# Design review: a nanobody against a RING-type E3 ubiquitin transferase

The target is a RING-type E3 ubiquitin transferase from a bony vertebrate, and the sequence used here may be just one domain of the protein.

Target sequence: MHLSAQANEASSPSQDLSDLPMEEQLRRLQEERTCKVCMDKEVNMVFIPCGHLVVCKECAPSLRKCPICRGLVKGTVRTFLS

Starting nanobody: QVQLQESGGGLVQPGGSLRLSCAASGLTFSIPIMGWFRQAPGKEREFVAMIRLITGRTDYADSVKGRFTISRDNGKNTVYLQMDSLKPEDTAVYYCAARYIDYGGYLSLYGFDSWGQGTQVTVSS

Predicted starting complex, target first:
């Protein structure tokens, strides 16, 4: 009996990022770091109190609710991604 | 509550040109992205072009690169699609779409939130 026969019985896809071609891996990582408003600049502002990192400095004033959790944005804090 | 109105469609010969317009109106906080999609008979709607209105960066489907240009009017919520070197394969209903931040300051993570009614483009000899 082959290991491939047991893998064929799995119904759930178990595909993580490392299973994708390198170009698609880079694209998905860049999208996670891209501002959700302008879809161009890197994220660098954390919403308070929810803690989500979703926008760049220029776009942060445009949102009053977090796109991730819908929580009210009471402030923002600049982060530096290193 | 963004309403989109397309105009500029019509019948044109192969190799010809058309310019589509899309005017956005309604009460909104801002419109960071506008774009164009198209749907040929019996096919699914497909991406054509978009412009990031905050930064000006554009993206195009491979099938239209070098032939189509998306642009915007300065100081207005109007975008254009200049379509040059038109081919019969470009025949479709063209839809304008927008992704916007509503008056309450919320942006959905889903794709485009507002769509026009469409304008027919027919490329035929």

The site is mostly loop. One target stretch, Lys36 to Asp40, offers hydrophobic Val37 and Met39 beside an acidic side chain, and all three of the nanobody's binding loops (CDR1 to CDR3) reach it. Another, Ser62 to Arg70, mixes basic residues with Leu63, Pro67 and Ile68, and mainly meets CDR3.

All structures and binding outcomes here are computational estimates, and none has been measured. Each step is compared with the parent, the best design up to that point. Target residues are marked as such, and all others belong to the binder.

## 1. Gly105 to Leu

Gly105 in CDR3 hydrogen-bonds, backbone to backbone, with target Arg64 and Lys65. With leucine there, predicted binding is greatly reduced. The variant has no reliable pose, so the cause is uncertain, but such a close approach of backbones may leave room only for glycine.

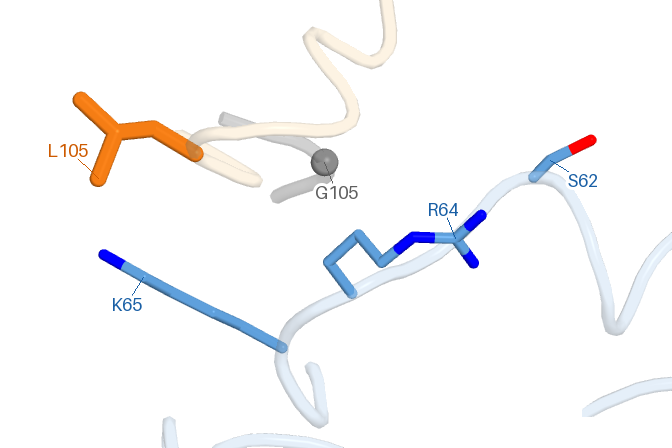
Gly105 to Leu, overlaid on the parent's pose near target Ser62, Arg64 and Lys65, with the old residue gray, the new one orange and target residues blue. Here and below, any dashes link polar atoms that lie close in one sampled model; some don't hold up in repeat predictions, and the text doesn't count them.

## 2. Leu109 to Gly

Leu109 in CDR3 rests against target Lys36, Pro67 and Ile68. The glycine variant scores far below the parent and cannot be placed with confidence. Leucine probably fills a nonpolar patch that glycine leaves empty, and glycine may also loosen the loop.

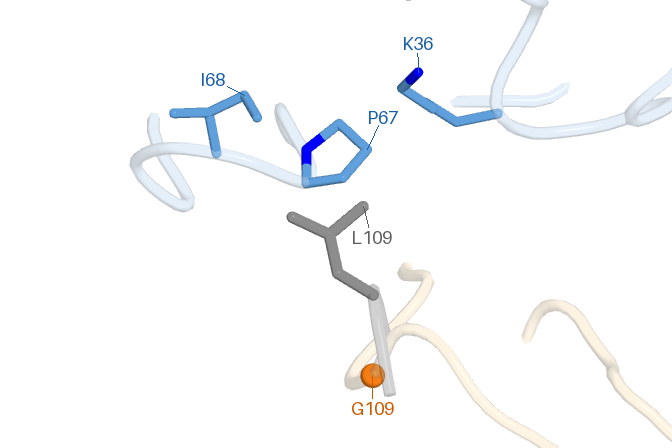
Leu109 to Gly, overlaid on the parent's pose beside target Lys36, Pro67 and Ile68.

## 3. Pro32 to Val, Gly104 to Asp, Phe112 to Tyr

Pro32 in CDR1 lies against target Val37. In CDR3, Gly104 grazes target Arg64 and Lys65, while Phe112 has no lasting contact. The combination comes out ahead in the prediction and becomes the parent.

The pose shifts, the backbone of Asp104 hydrogen-bonds to target Arg64, and Ile54 gains contact with target Val37. Val32 only brushes that valine, and Tyr112 finds no steady partner. An acidic residue may suit this basic part of the target, but no single swap can be credited.

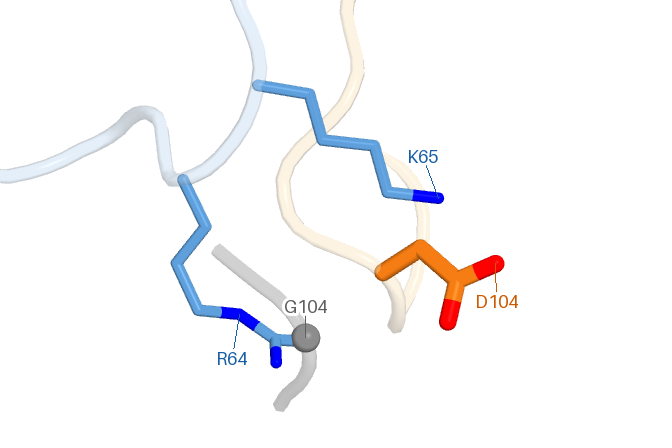
Gly104 to Asp beside target Arg64 and Lys65.

## 4. Thr55 to Ile, Leu107 to Gly, Tyr110 to Arg

Thr55 in CDR2 touches and hydrogen-bonds to target Asp40. In CDR3, Leu107 meets target Val37, and Tyr110 has no consistent contact. Together the swaps are predicted to be strongly deleterious, and no dependable pose emerges. Isoleucine lacks threonine's hydroxyl, glycine removes a hydrophobic side chain, and arginine adds positive charge near a basic surface. Any of these could contribute.

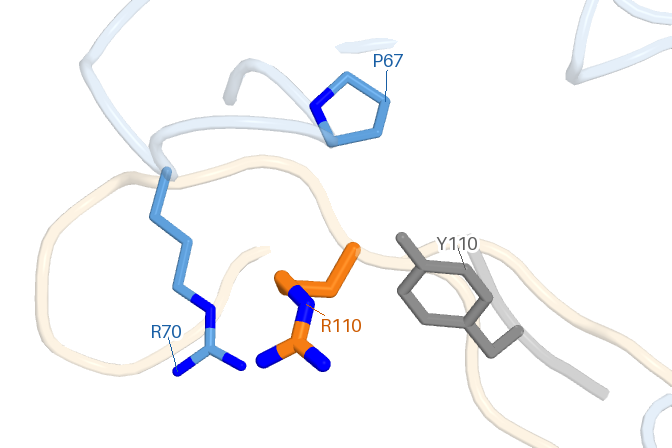
Tyr110 to Arg, overlaid on the parent's pose near target Pro67 and Arg70.

## 5. Arg52 to Phe, Asp104 to Gln, Leu109 to Tyr

Arg52 in CDR2 lies along target Met39 and Asp40 and hydrogen-bonds to that methionine's backbone. Asp104 bonds through its own backbone to target Arg64, and Leu109 covers target Lys36, Pro67 and Ile68. This variant falls far behind in the prediction, with no trustworthy placement. Phenylalanine cannot supply arginine's hydrogen bond, and tyrosine may be too large for leucine's place, though the effects cannot be separated.

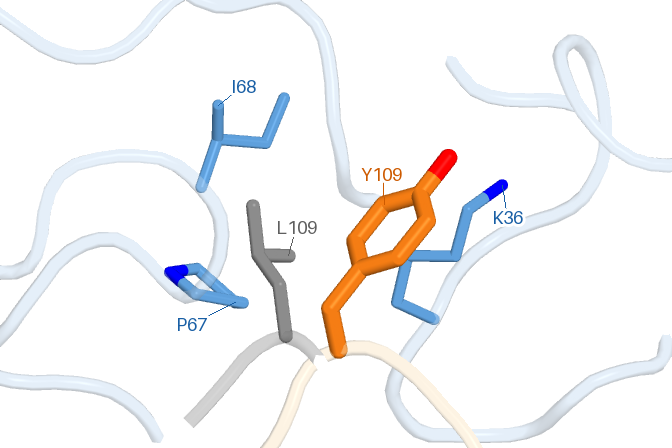
Leu109 to Tyr with target Lys36, Pro67 and Ile68.

## 6. Ile33 to Trp

Ile33 in CDR1 sits against target Met39. The swap is predicted to be harmful. Tryptophan contacts target Leu3 instead, in a shifted pose. Arg99 loses its hydrogen bond to the backbone of target Lys36, and Tyr106 loses its bond to target Arg70 while gaining contact with target Cys66. The large ring probably does not fit where isoleucine does, with consequences reaching CDR3.

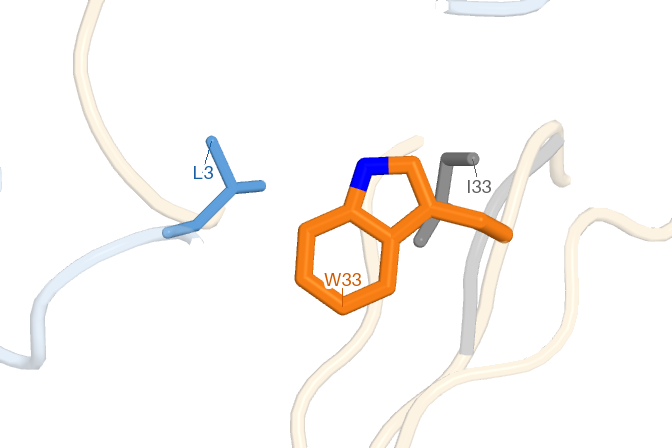
Ile33 to Trp near target Leu3, with the parent overlaid on the new pose.

## 7. Leu107 to Val

Leu107 contacts target Val37 in the parent. With valine, predicted binding is essentially unchanged, and the swap is not carried forward. Val107 meets target Leu63 and Pro67, while Tyr106 again trades its bond to target Arg70 for contact with target Cys66. A smaller hydrophobic residue seems tolerable because other nonpolar partners are within reach.

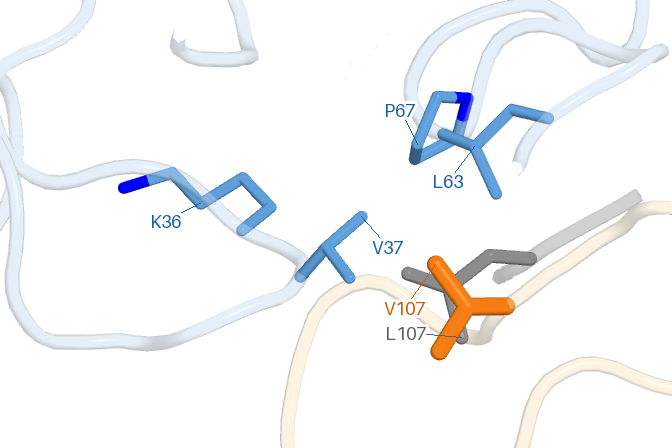
Leu107 to Val among target Lys36, Val37, Leu63 and Pro67.

## 8. Thr55 to Asn, Tyr103 to Glu, Tyr106 to Ile

Thr55 hydrogen-bonds to target Asp40, and the backbone of Tyr103 in CDR3 to target Arg64. Tyr106 lies across target Lys65, Pro67 and Arg70, bonding to the last. The variant scores below the parent.

In a shifted pose, Asn55 hardly reaches target Asp40, Glu103 has no stable contact, and Ile106 touches only target Lys65 and Arg70. Arg52 slips off target Met39, and Ile54 off target Val37 and Cys38. New hydrogen bonds to target Cys38 and Lys65, and a Leu107 contact with target Lys36, apparently do not compensate.

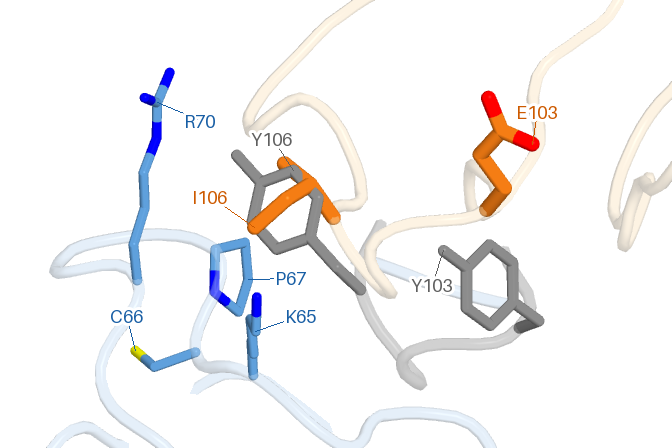
Tyr106 to Ile and Tyr103 to Glu, with target Lys65, Cys66, Pro67 and Arg70.

## 9. Tyr100 to Leu

Tyr100 in CDR3 makes no sustained contact with the target. On changing it to leucine, predicted binding is sharply reduced. Leu100 makes none either, and the pose moves. Contacts do not explain this result, although the ring might support the shape of CDR3.

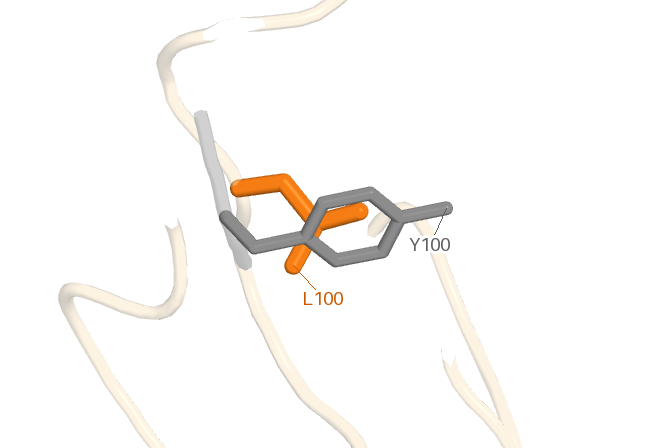
Tyr100 to Leu, with the parent overlaid on the new pose and no target residue near enough to draw.

## 10. Ile33 to Met, Gly105 to Glu, Gly111 to Phe

Ile33 touches target Met39, Gly105 pairs with the backbone of target Arg64 and Lys65, and Gly111 in CDR3 skims target Ala10. The set is predicted to be very harmful, leaving the pose unresolved. Losing Gly105 could be enough, as step 1 suggests, but the other swaps may add to the damage.

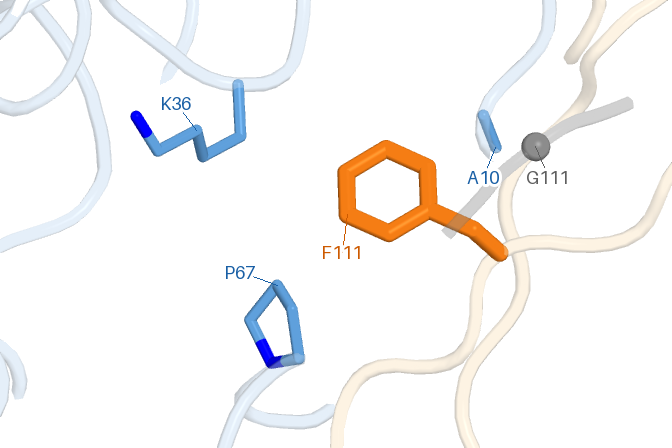
Gly111 to Phe, overlaid on the parent's pose near target Ala10, Lys36 and Pro67.

## 11. Arg99 to Gln, Ile101 to Phe, Tyr103 to Arg

All three lie in CDR3. Arg99 hydrogen-bonds to the backbone of target Lys36, Ile101 nestles against target Ser62 and Leu63, and the Tyr103 backbone bonds to target Arg64. The result scores far below the parent and has no convincing pose. Possible causes include glutamine's shorter reach, phenylalanine's bulk and a new positive charge beside target Arg64.

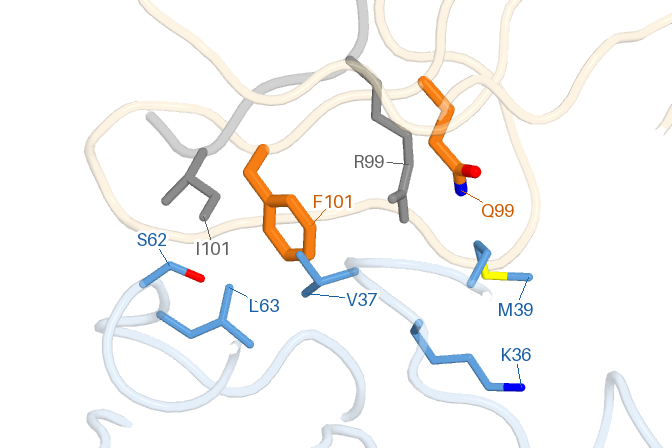
Ile101 to Phe and Arg99 to Gln, with target Lys36, Val37, Met39, Ser62 and Leu63.

## 12. Leu109 to Thr

Leu109 occupies the patch formed by target Lys36, Pro67 and Ile68. Threonine comes out far behind in the prediction. It holds no steady contact, and Ile54 loses target Val37 and Cys38, although Arg52 gains a bond to the backbone of target Cys38 and Leu107 reaches target Lys36. With steps 2 and 5, this suggests that the patch favors a nonpolar side chain of about leucine's size.

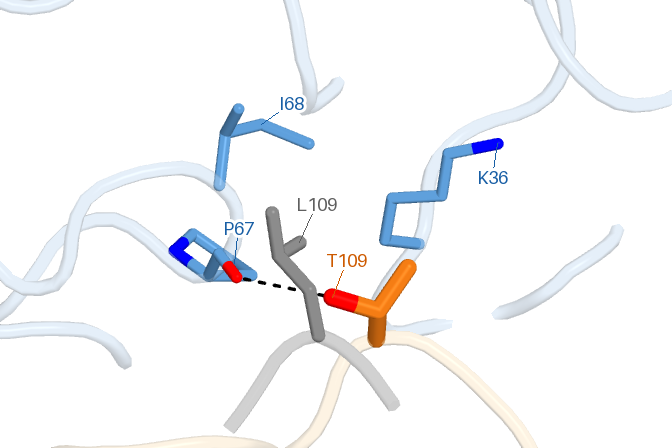
Leu109 to Thr beside target Lys36, Pro67 and Ile68.

## 13. Tyr110 to Asn

Tyr110 in CDR3 has no regular partner on the target. The swap is predicted to be beneficial, and the variant becomes the parent. Asn110 has no regular partner either, so its own contacts do not explain the gain.

The pose shifts, and in the resulting model the target's N-terminal tail lies along the binder, touching framework residues Phe37 and Phe47 among others. Removing the bulky ring may let the partners settle together differently.

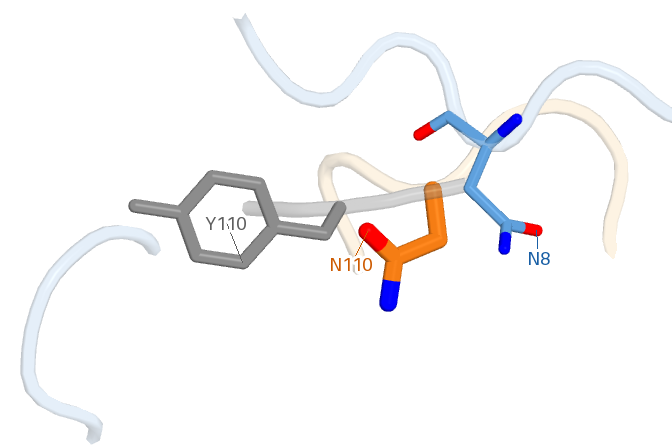
Tyr110 to Asn near target Asn8.

## 14. Val32 to Ile, Asp59 to Tyr, Gly111 to Ala

In the new parent, Val32 rests on target Val37, Asp59 in CDR2 hydrogen-bonds to the backbone of target Met1, and Gly111 lightly touches target Leu3. Predicted binding is greatly reduced, and the variant cannot be positioned reliably. Tyrosine may disrupt the bond to the tail, or CDR3 may need glycine's flexibility at 111. Neither idea is tested alone.

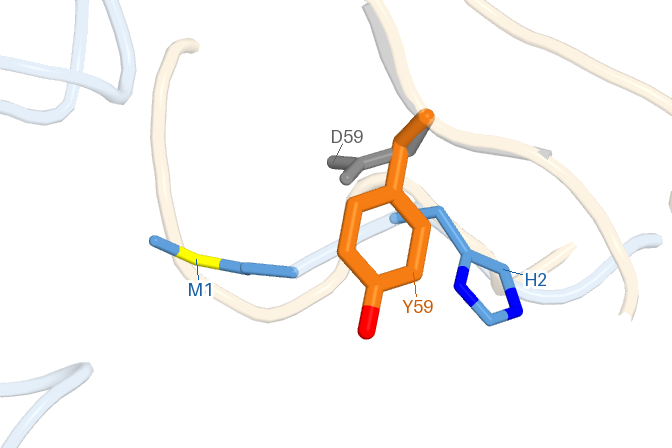
Asp59 to Tyr, overlaid on the parent's pose near target Met1 and His2.

## 15. Tyr106 to Arg

Tyr106 spans target Lys65, Pro67 and Arg70 and hydrogen-bonds to that arginine. The swap is predicted to be deleterious. Arg106 keeps contact with target Lys65 but places its positive charge near target Arg70. Elsewhere, the Asp104 backbone gains a bond to target Arg64, Leu107 gains target Lys36, and Ile54 loses target Val37. Charge repulsion and the missing ring are the likely costs.

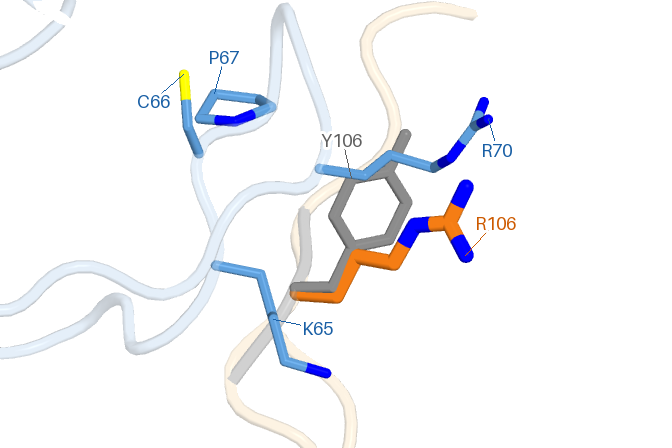
Tyr106 to Arg with target Lys65, Cys66, Pro67 and Arg70.

## 16. Arg52 to Met, Tyr106 to Ser, Tyr112 to Trp

Arg52 now bonds to the backbones of target Met1 and Met39 while lying against target Met39 and Asp40. Tyr106 covers target Lys65, Pro67 and Arg70, and Tyr112 meets target Leu3. This design scores far below the parent.

The pose changes, leaving Met52 touching only target Met39, Ser106 only target Lys65, and Trp112 nothing consistently. All three positions lose contacts, so the cost may be shared.

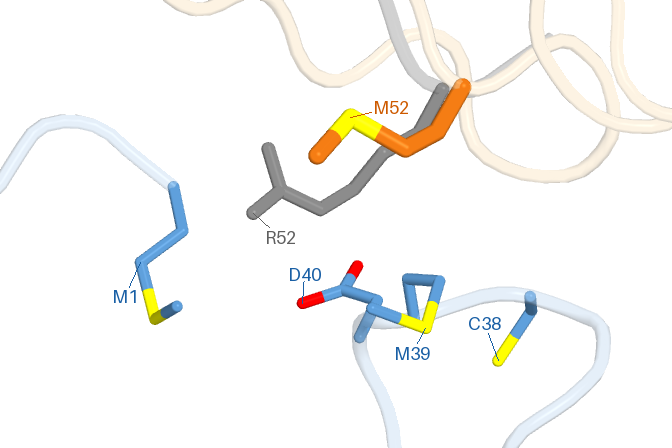
Arg52 to Met with target Met1, Cys38, Met39 and Asp40.

## 17. Met50 to His, Arg99 to Asp, Tyr106 to Asp

Met50 in CDR2 touches target His2, Arg99 bonds to the backbone of target Lys36, and Tyr106 sits over target Lys65, Pro67 and Arg70. These swaps are predicted to be severely harmful, and no credible pose results. Aspartate cannot donate arginine's hydrogen bond or replace tyrosine's broad ring, which may outweigh any attraction to the basic surface.

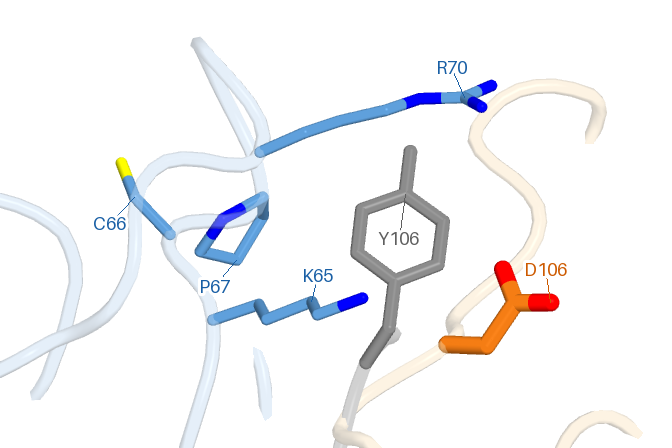
Tyr106 to Asp, overlaid on the parent's pose near target Lys65, Cys66, Pro67 and Arg70.

## 18. Arg57 to Trp

Arg57 in CDR2 lies against target Asp40 and forms a salt bridge with it. With tryptophan, the design comes out far behind in the prediction, and its placement is uncertain. The lost charge pair is the simplest explanation, though the ring's bulk could also matter.

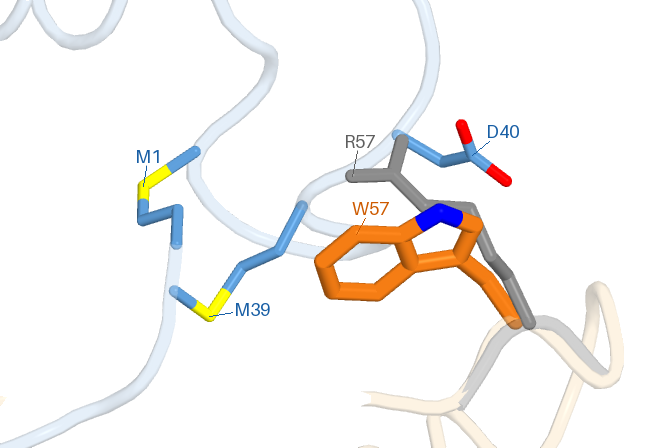
Arg57 to Trp, overlaid on the parent's pose near target Met1, Met39 and Asp40.

## 19. Arg52 to Lys, Ile54 to Phe, Tyr106 to Thr

Arg52 engages target Met1, Met39 and Asp40, its CDR2 neighbor Ile54 contacts target Val37 and Cys38, and Tyr106 meets target Lys65, Pro67 and Arg70. Predicted binding is strongly reduced.

Lys52 preserves arginine's contacts and adds a salt bridge to target Asp40. Phe54 keeps target Val37 but exchanges target Cys38 for Cys59, and Thr106 retains only target Lys65. The contacts point more toward positions 54 and 106 than 52, without isolating a cause.

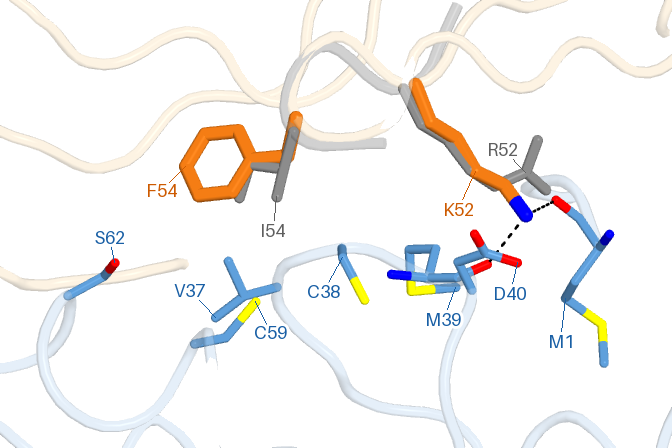
Arg52 to Lys and Ile54 to Phe, with target Met1, Val37, Cys38, Met39, Asp40 and Cys59.

## The best design and what the target favors

The best design is the one from step 13. It carries Pro32 to Val, Gly104 to Asp, Phe112 to Tyr and Tyr110 to Asn. It scores far above the starting nanobody, and its predicted interface is moderately confident.

Final nanobody: QVQLQESGGGLVQPGGSLRLSCAASGLTFSIVIMGWFRQAPGKEREFVAMIRLITGRTDYADSVKGRFTISRDNGKNTVYLQMDSLKPEDTAVYYCAARYIDYDGYLSLNGYDSWGQGTQVTVSS

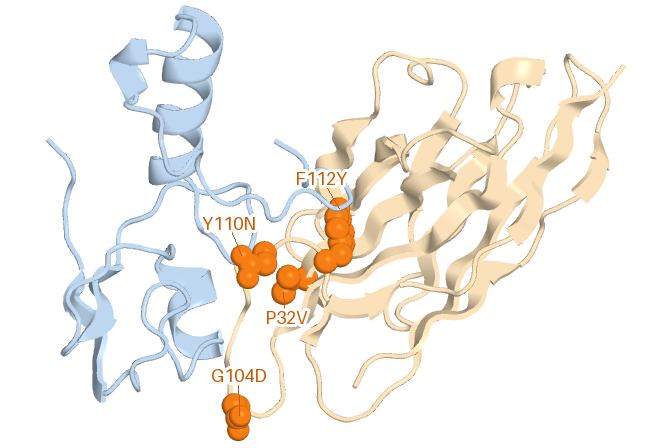
The final complex, with the target pale blue, the binder pale orange and side chains that differ from the start as orange spheres.

Single swaps give the clearest guidance. The predictions favor glycine at 105 against the target backbone, leucine at 109 beside target Lys36 and Pro67, and arginine at 57 opposite target Asp40. They also favor a moderately sized hydrophobic residue at 33 on target Met39, tyrosine at 106 across target Lys65, Pro67 and Arg70, and tyrosine at 100 despite its lack of steady contact. Position 107 accepts leucine or valine, and 110 does better with asparagine than tyrosine.

Combined swaps give weaker support for long hydrogen-bond donors at 52 and 99, a hydroxyl at 55, and aliphatic side chains at 54 and 101. Contacts with the target's tail deserve caution, since that end may be flexible or differ in the full protein.

Overall, the predictions favor a binder that bonds to exposed loop backbone and fits the small nonpolar patches closely. They argue against bulk at 33 or 105, a small or polar residue at 109, positive charge at 106, and giving up the salt bridge from 57 to target Asp40.